The target is the Ribonuclease P protein component of Pseudarthrobacter chlorophenolicus: MLATRNRLRTSADFSTTVRSGVRNGRRNVVLYTAAIAAGEPSRIGFIVSKSVGNAVVRNLVKRRLREAGAASLREHGTGLAIVVRALPASASASWDQLREDYDAALESTLNRLAGRPQRAAAKGSAGTTQKGTPRA

The starting antibody Fv, with its heavy (HC) and light (LC) chains each numbered sequentially, is: VH: QVQLVQSGAEVKKPGSSVKVSCKASGGTFSSRILHWVRQAPGQGLEYLGYIFTYDGDTNYNEKFKGRVTITADKSTSTAYMELSSLRSEDTAVYYCARFSLYLPRRPADYWGQGTMVTVSS VL: DVVMTQSPLSLPVTLGQPASISCRSSQSIVNVLGLSLFYWFQQRPGQSPRRLIYKVSNRDSGVPDRFSGSGSGTDFTLKISRVEAEDVGVYYCMQYLGGLATFGQGTKLEIK

All structures and binding outcomes here are computational predictions, and none has been measured.

## Step 1

We mutate HC Y to F at position 102 and LC V to I at position 32. The tyrosine rests on target H76, L110 and A114, the valine on A35, L113 and R116. Against the starting design, predicted binding strongly favors the variant, which becomes the baseline.

The pose shifts: HC F102 adds packing against target E107 and N111, its backbone hydrogen-bonds to H76 and E107, and HC R32 pairs with target E100. This reseating may explain the gain, though neither mutation is isolated.

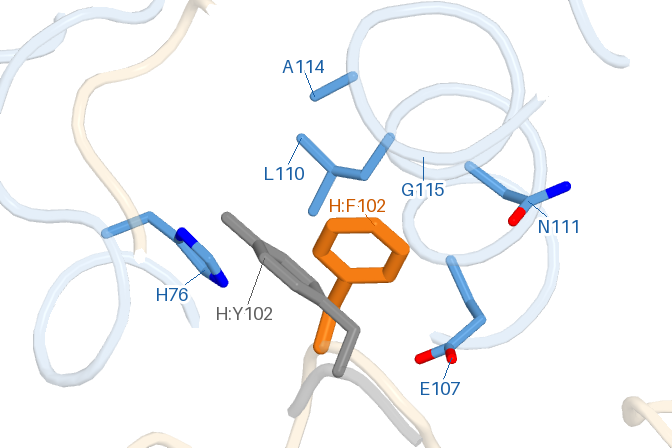
HC Y (gray) to F (orange) at position 102, with target H76, E107, L110 and N111 in blue. Throughout, dashed lines are the polar contacts of just the one model drawn; the text counts only contacts that most of the models share.

## Step 2

HC D to W at position 57 replaces a salt-bridge partner of target R112 and R116, while HC F to V at position 102 shrinks the side chain against target H76, E107, L110 and N111. The complex is predicted to form far less readily. In a shifted pose, tryptophan lies against R112 and valine only grazes L110 and A114. Lost charge pairing and lost packing may both contribute.

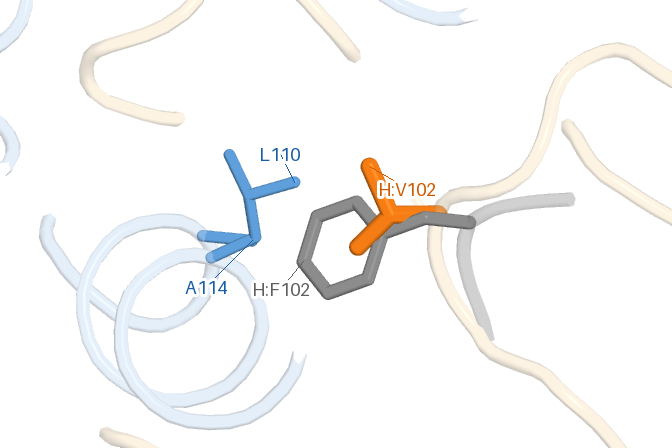
HC F to V at position 102, overlaid near target L110 and A114.

## Step 3

HC takes three mutations: F to D at position 52, F to Y at position 102 and P to K at position 104. Both phenylalanines touch target E107 and N111, and the proline touches E75. The variant is expected to roughly equal the baseline in binding, and is not kept. Aspartate pairs with target R26, tyrosine preserves the ring's packing, and the lysine backbone bonds to E75. Lost contacts with target E100 may offset these gains.

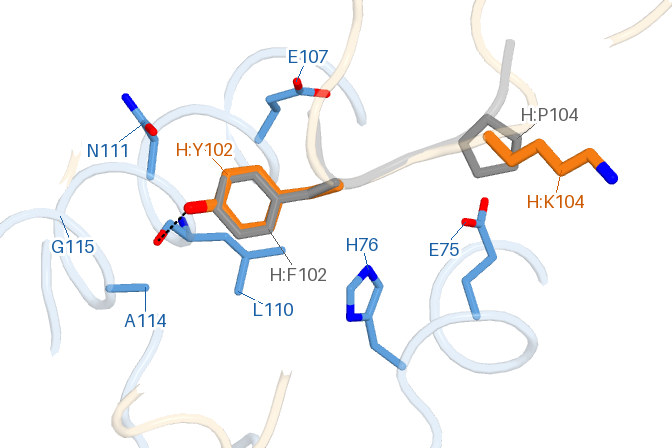
HC F to Y at position 102 and P to K at position 104, with target E75, H76 and L110.

## Step 4

HC Y to D at position 50 replaces a hydrogen-bond partner of target N111. LC L to S at position 33 alters a contact with target A35, L80 and A114. The prediction: probably a much worse binder. The pose moves, and aspartate pairs with target R116 while serine merely brushes L113. Serine is likely too small and polar for this hydrophobic patch.

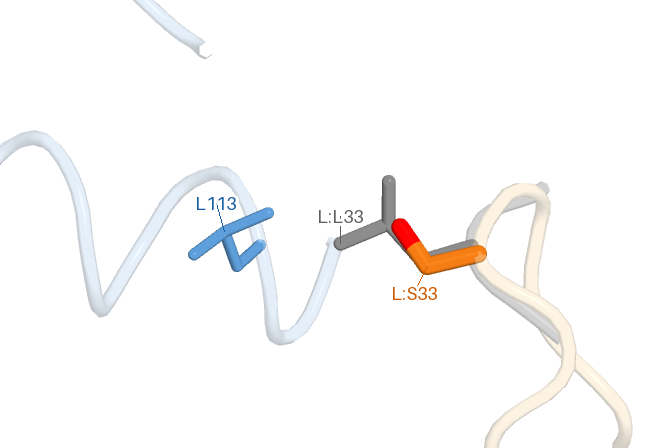
LC L to S at position 33, overlaid near target L113.

## Step 5

Next come HC P to N at position 104 and R to H at position 105. Proline touches target E75, and arginine forms salt bridges with E100 and D103. Predicted binding is about tied, so the baseline stays. The asparagine backbone bonds to E75, while histidine hardly reaches the target. New hydrogen bonds elsewhere, including HC T28 to target E100, may compensate.

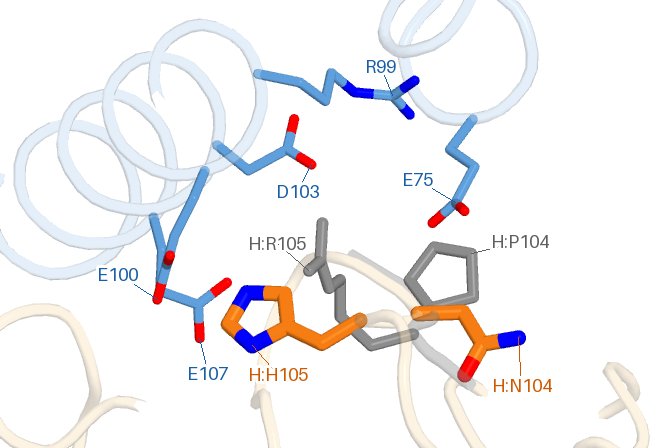
HC P to N at position 104 and R to H at position 105, with target E75, E100 and D103.

## Step 6

We mutate HC D to W at position 55 and LC L to Q at position 35. Aspartate pairs with target R112, and leucine skims H76. The modelled complex forms far less readily. Tryptophan spreads over target G25, R26, A104 and A105, while glutamine makes no lasting contact. The added packing apparently cannot repay the lost salt bridge and shifted pose.

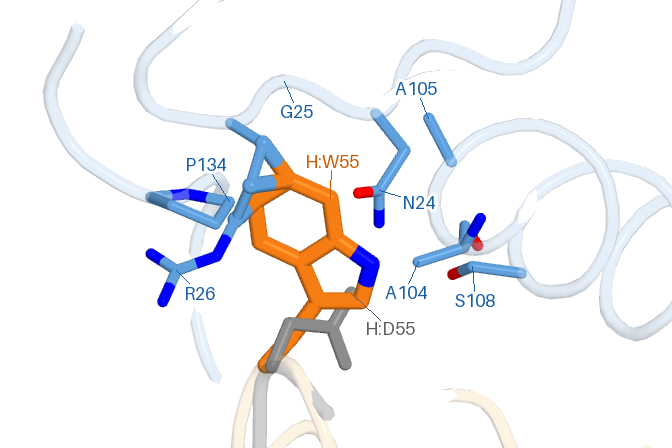
HC D to W at position 55, overlaid near target G25, R26, A104 and A105.

## Step 7

This step combines HC Y to E at position 54, HC F to I at position 102 and LC L to Q at position 33. The old residues touch target R26, the surface around L110 and the A35 patch, respectively. Binding is expected to fall far short of the baseline. Glutamate pairs with R26 and glutamine meets L80 and L113, but the pose shifts and isoleucine misses H76, E107 and N111. Hydrophobicity alone may not substitute for a broad ring.

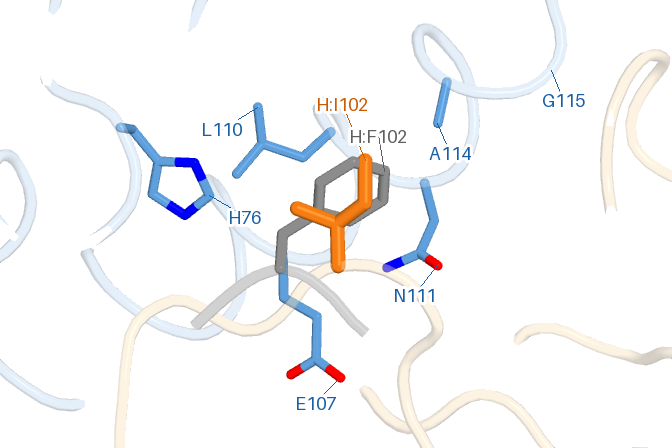
HC F to I at position 102, with target H76, E107, L110 and A114.

## Step 8

HC R to D at position 105 reverses the charge facing target E100 and D103. LC K to A at position 55 removes a partner of target E75 and H76. The computed verdict is a much worse binder. No reliable pose emerges, so contacts cannot explain this, although repulsion between acids is plausible.

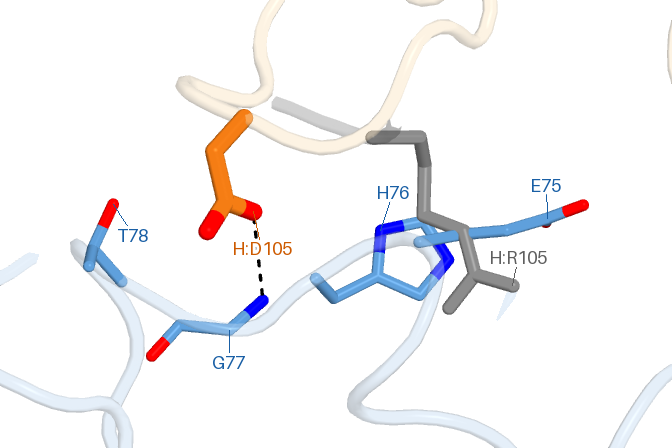
HC R to D at position 105, overlaid with target E75, H76, G77 and T78 in view.

## Step 9

We mutate HC G to W at position 56, which has no stable contact, and LC Y to H at position 54, a framework residue that packs against and hydrogen-bonds to target E75. The baseline holds a large advantage in predicted binding. Tryptophan finds no partner, and histidine scarcely meets E75. The weakened contact or the loss of a flexible glycine could be responsible.

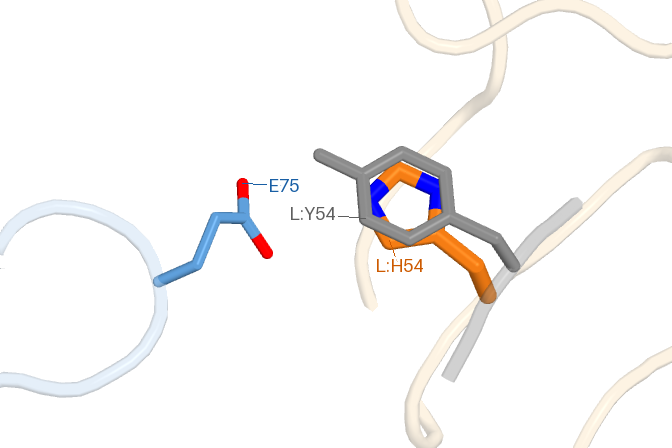
LC Y to H at position 54, with target E75.

## Step 10

HC S to N at position 31 accompanies LC S to T at position 36. The first serine hydrogen-bonds to target E100, while the second has no regular partner. The complex is predicted to form more readily, and both mutations enter the baseline.

HC N31 hydrogen-bonds to target R26 and D101 and lies against E100 and A104, whereas threonine stays out of contact. An amide both donates and accepts hydrogen bonds, which likely suits this mixed-charge site, though its effect is not isolated.

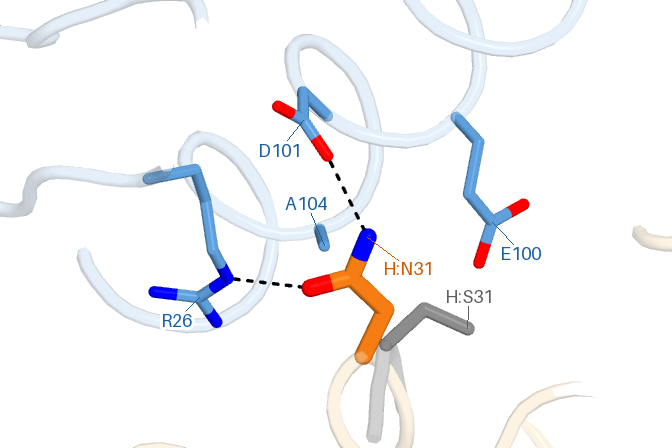
HC S to N at position 31, with target R26, E100, D101 and A104.

## Step 11

LC N to M at position 31 and G to Q at position 98 replace residues that graze target A114 and G115, respectively. The variant is expected to fall short of the baseline in binding. Methionine makes no stable contact and glutamine only faint ones. HC N31 loses its side-chain bonds to target R26 and D101, suggesting an indirect cost.

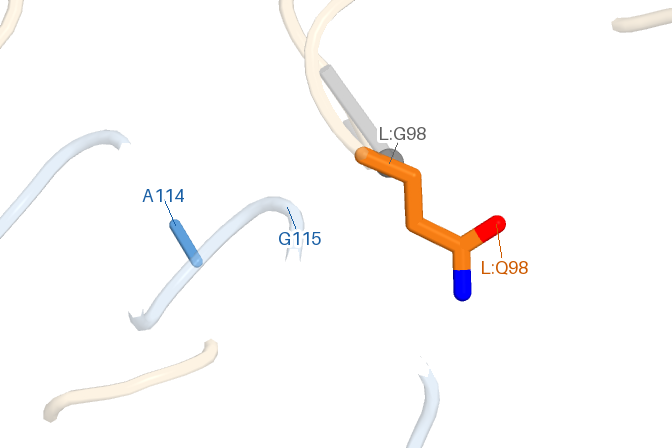
LC G to Q at position 98, with target A114 and G115.

## Step 12

We mutate HC S to G at position 100, which hydrogen-bonds to target E107, and HC R to M at position 106, which lacks a steady partner. The change is predicted to be about neutral and is not kept. Glycine loses the bond and methionine remains unengaged. A new bond from the HC L103 backbone to target E107 may compensate.

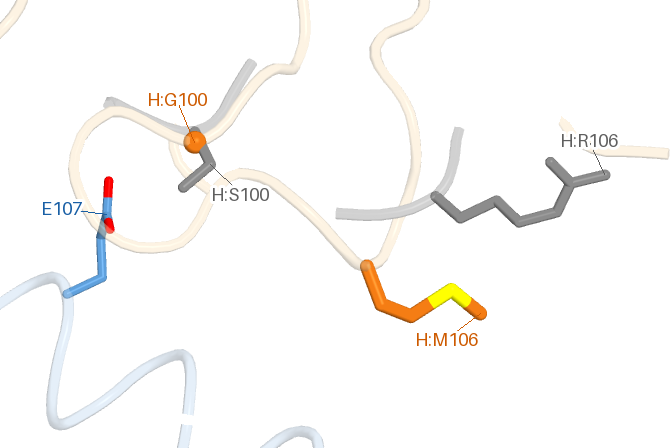
HC S to G at position 100 and R to M at position 106, with target E107.

## Step 13

HC Y to S at position 54 removes a ring resting on target R26, and LC G to N at position 98 adds a side chain near target G115. In predicted binding, the advantage goes to the baseline. Serine hydrogen-bonds to R26 and asparagine to target Q118. However, HC L103 leaves target L106 and LC I32 leaves target A114, perhaps outweighing those bonds.

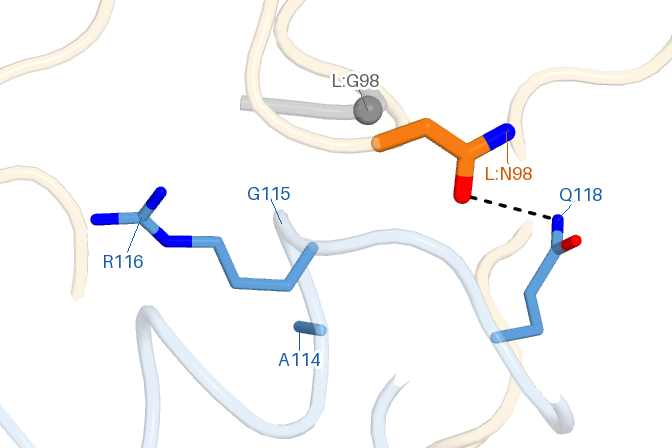
LC G to N at position 98, with target G115 and Q118.

## Step 14

Here we combine HC A to R at position 108, LC G to Q at position 98 and LC L to R at position 100. Only the glycine touches the target, lightly, at G115. The modelled complex forms less readily. Glutamine reaches target Q118, but neither arginine engages. Lost salt bridges to target E100 and R116 may explain the decline.

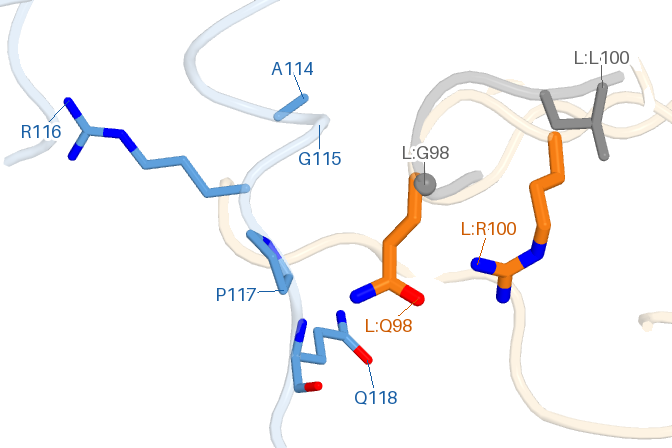
LC G to Q at position 98 and L to R at position 100, overlaid with target G115 and Q118 in view.

## Step 15

LC N to L at position 31 alters a faint contact with target A114, and LC K to L at position 55 removes a salt bridge to target E75. Binding is expected to roughly match the baseline, which stays. In a shifted pose, LC L31 has no partner and LC L55 rests against E75. The lysine's charge therefore seems dispensable here.

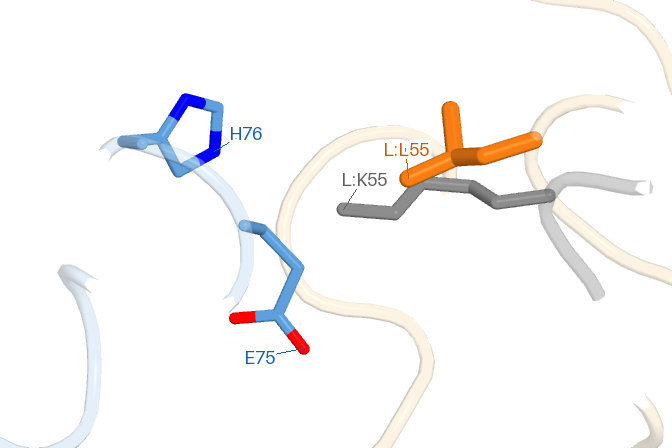
LC K to L at position 55, with target E75 and H76.

## Step 16

We mutate HC S to R at position 100 and LC Y to N at position 96, hydrogen-bond partners of target E107 and N111, respectively. The prediction: probably a much poorer binder. The pose is too uncertain to interpret, though arginine may crowd its site and asparagine may be too short.

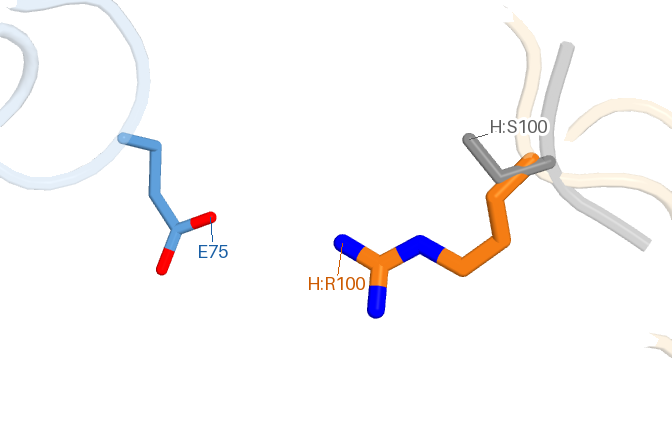
HC S to R at position 100, overlaid with target E75 in view.

## Step 17

HC S to G at position 100 and F to Y at position 102 join LC G to N at position 99. Serine bonds to target E107, phenylalanine packs around H76 and L110, and glycine skims G115. Predicted binding heavily favors the baseline. The antibody docks differently: HC G100 hardly meets E107, tyrosine leaves E107 and N111, and asparagine bonds to the N111 backbone. Both HC mutations appear in earlier ties, so suspicion falls on LC N99 or the combination.

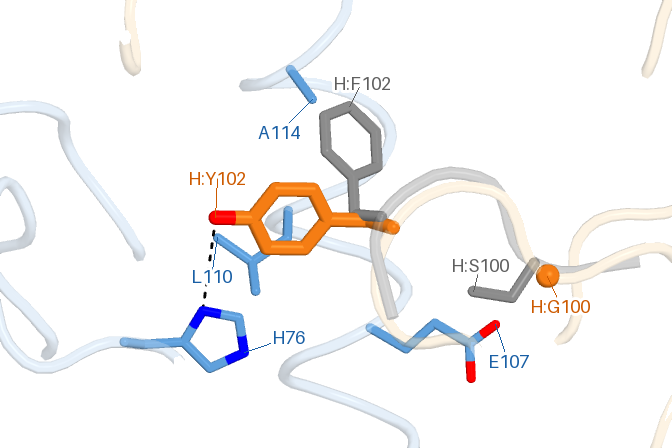
HC S to G at position 100 and F to Y at position 102, overlaid near target H76, E107 and L110.

## Step 18

HC F to N at position 102 removes the ring touching target H76, E107, L110, N111 and A114, while LC G to Q at position 98 adds bulk near target G115. The complex is predicted to form far less readily. No dependable pose is available, but losing the ring plausibly deepens the declines seen with this glutamine before.

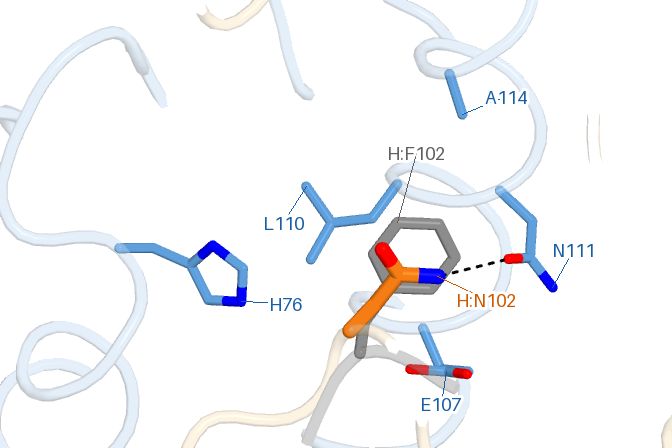
HC F to N at position 102, with target H76, E107, L110 and N111.

## Step 19

HC receives Y to S at position 54, F to Y at position 102 and P to K at position 104. The old residues touch target R26, the surface around L110, and E75, respectively. The variant is expected to slightly surpass the baseline in binding, and is kept.

Serine hydrogen-bonds to R26, tyrosine to N111 and the lysine backbone to E75. Adding polar contacts while keeping a ring may explain the small gain. Each mutation appears earlier without an improvement, so context seems to matter.

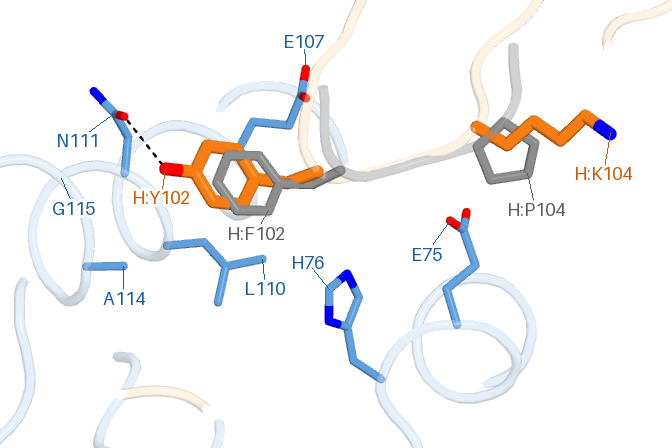
HC F to Y at position 102 and P to K at position 104, overlaid near target E75, E107 and N111.

## The final design

The best design, from step 19, is: VH: QVQLVQSGAEVKKPGSSVKVSCKASGGTFSNRILHWVRQAPGQGLEYLGYIFTSDGDTNYNEKFKGRVTITADKSTSTAYMELSSLRSEDTAVYYCARFSLYLKRRPADYWGQGTMVTVSS VL: DVVMTQSPLSLPVTLGQPASISCRSSQSIVNILGLTLFYWFQQRPGQSPRRLIYKVSNRDSGVPDRFSGSGSGTDFTLKISRVEAEDVGVYYCMQYLGGLATFGQGTKLEIK

It carries HC N31, S54 and K104 with LC I32 and T36, and is predicted, with a confidently modelled interface, to bind far better than the start. HC position 102 returns to tyrosine but retains the backbone bonds first seen in step 1.

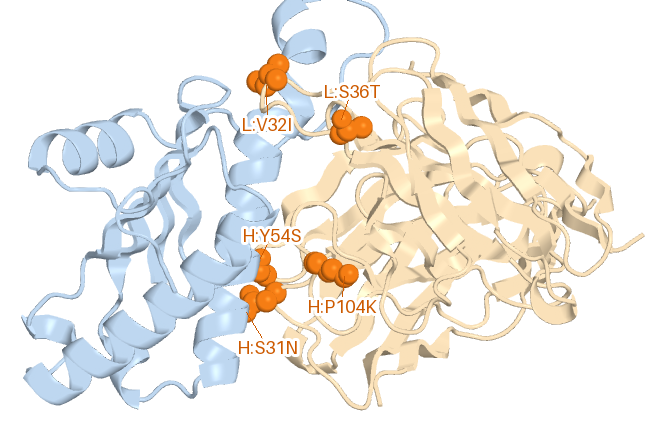
The final complex, with the target pale blue, the binder pale orange and side chains that differ from the start as orange spheres.

The predictions favor an aromatic residue, F or Y, at HC 102, seated against E107, L110 and N111 of the target helix. HC Y50, HC F52 and LC Y96 also converge on N111. Around this center, they favor complementary charges: HC R32 and R105 toward the target's acidic stretch from E100 to E107, and HC D55 and D57 toward target R112 and R116. An amide at HC 31 suits target D101, hydrophobic residues at LC 32 and 33 suit target L113 and A114, and tyrosine at LC 54 suits target E75.

Because the mutations come in groups, the warnings are inferences. The predictions disfavor nonaromatic residues at HC 102, polar ones at LC 33, an acid at HC 105, tryptophan at HC 55 to 57, and larger residues in place of the glycines at LC 98 and 99.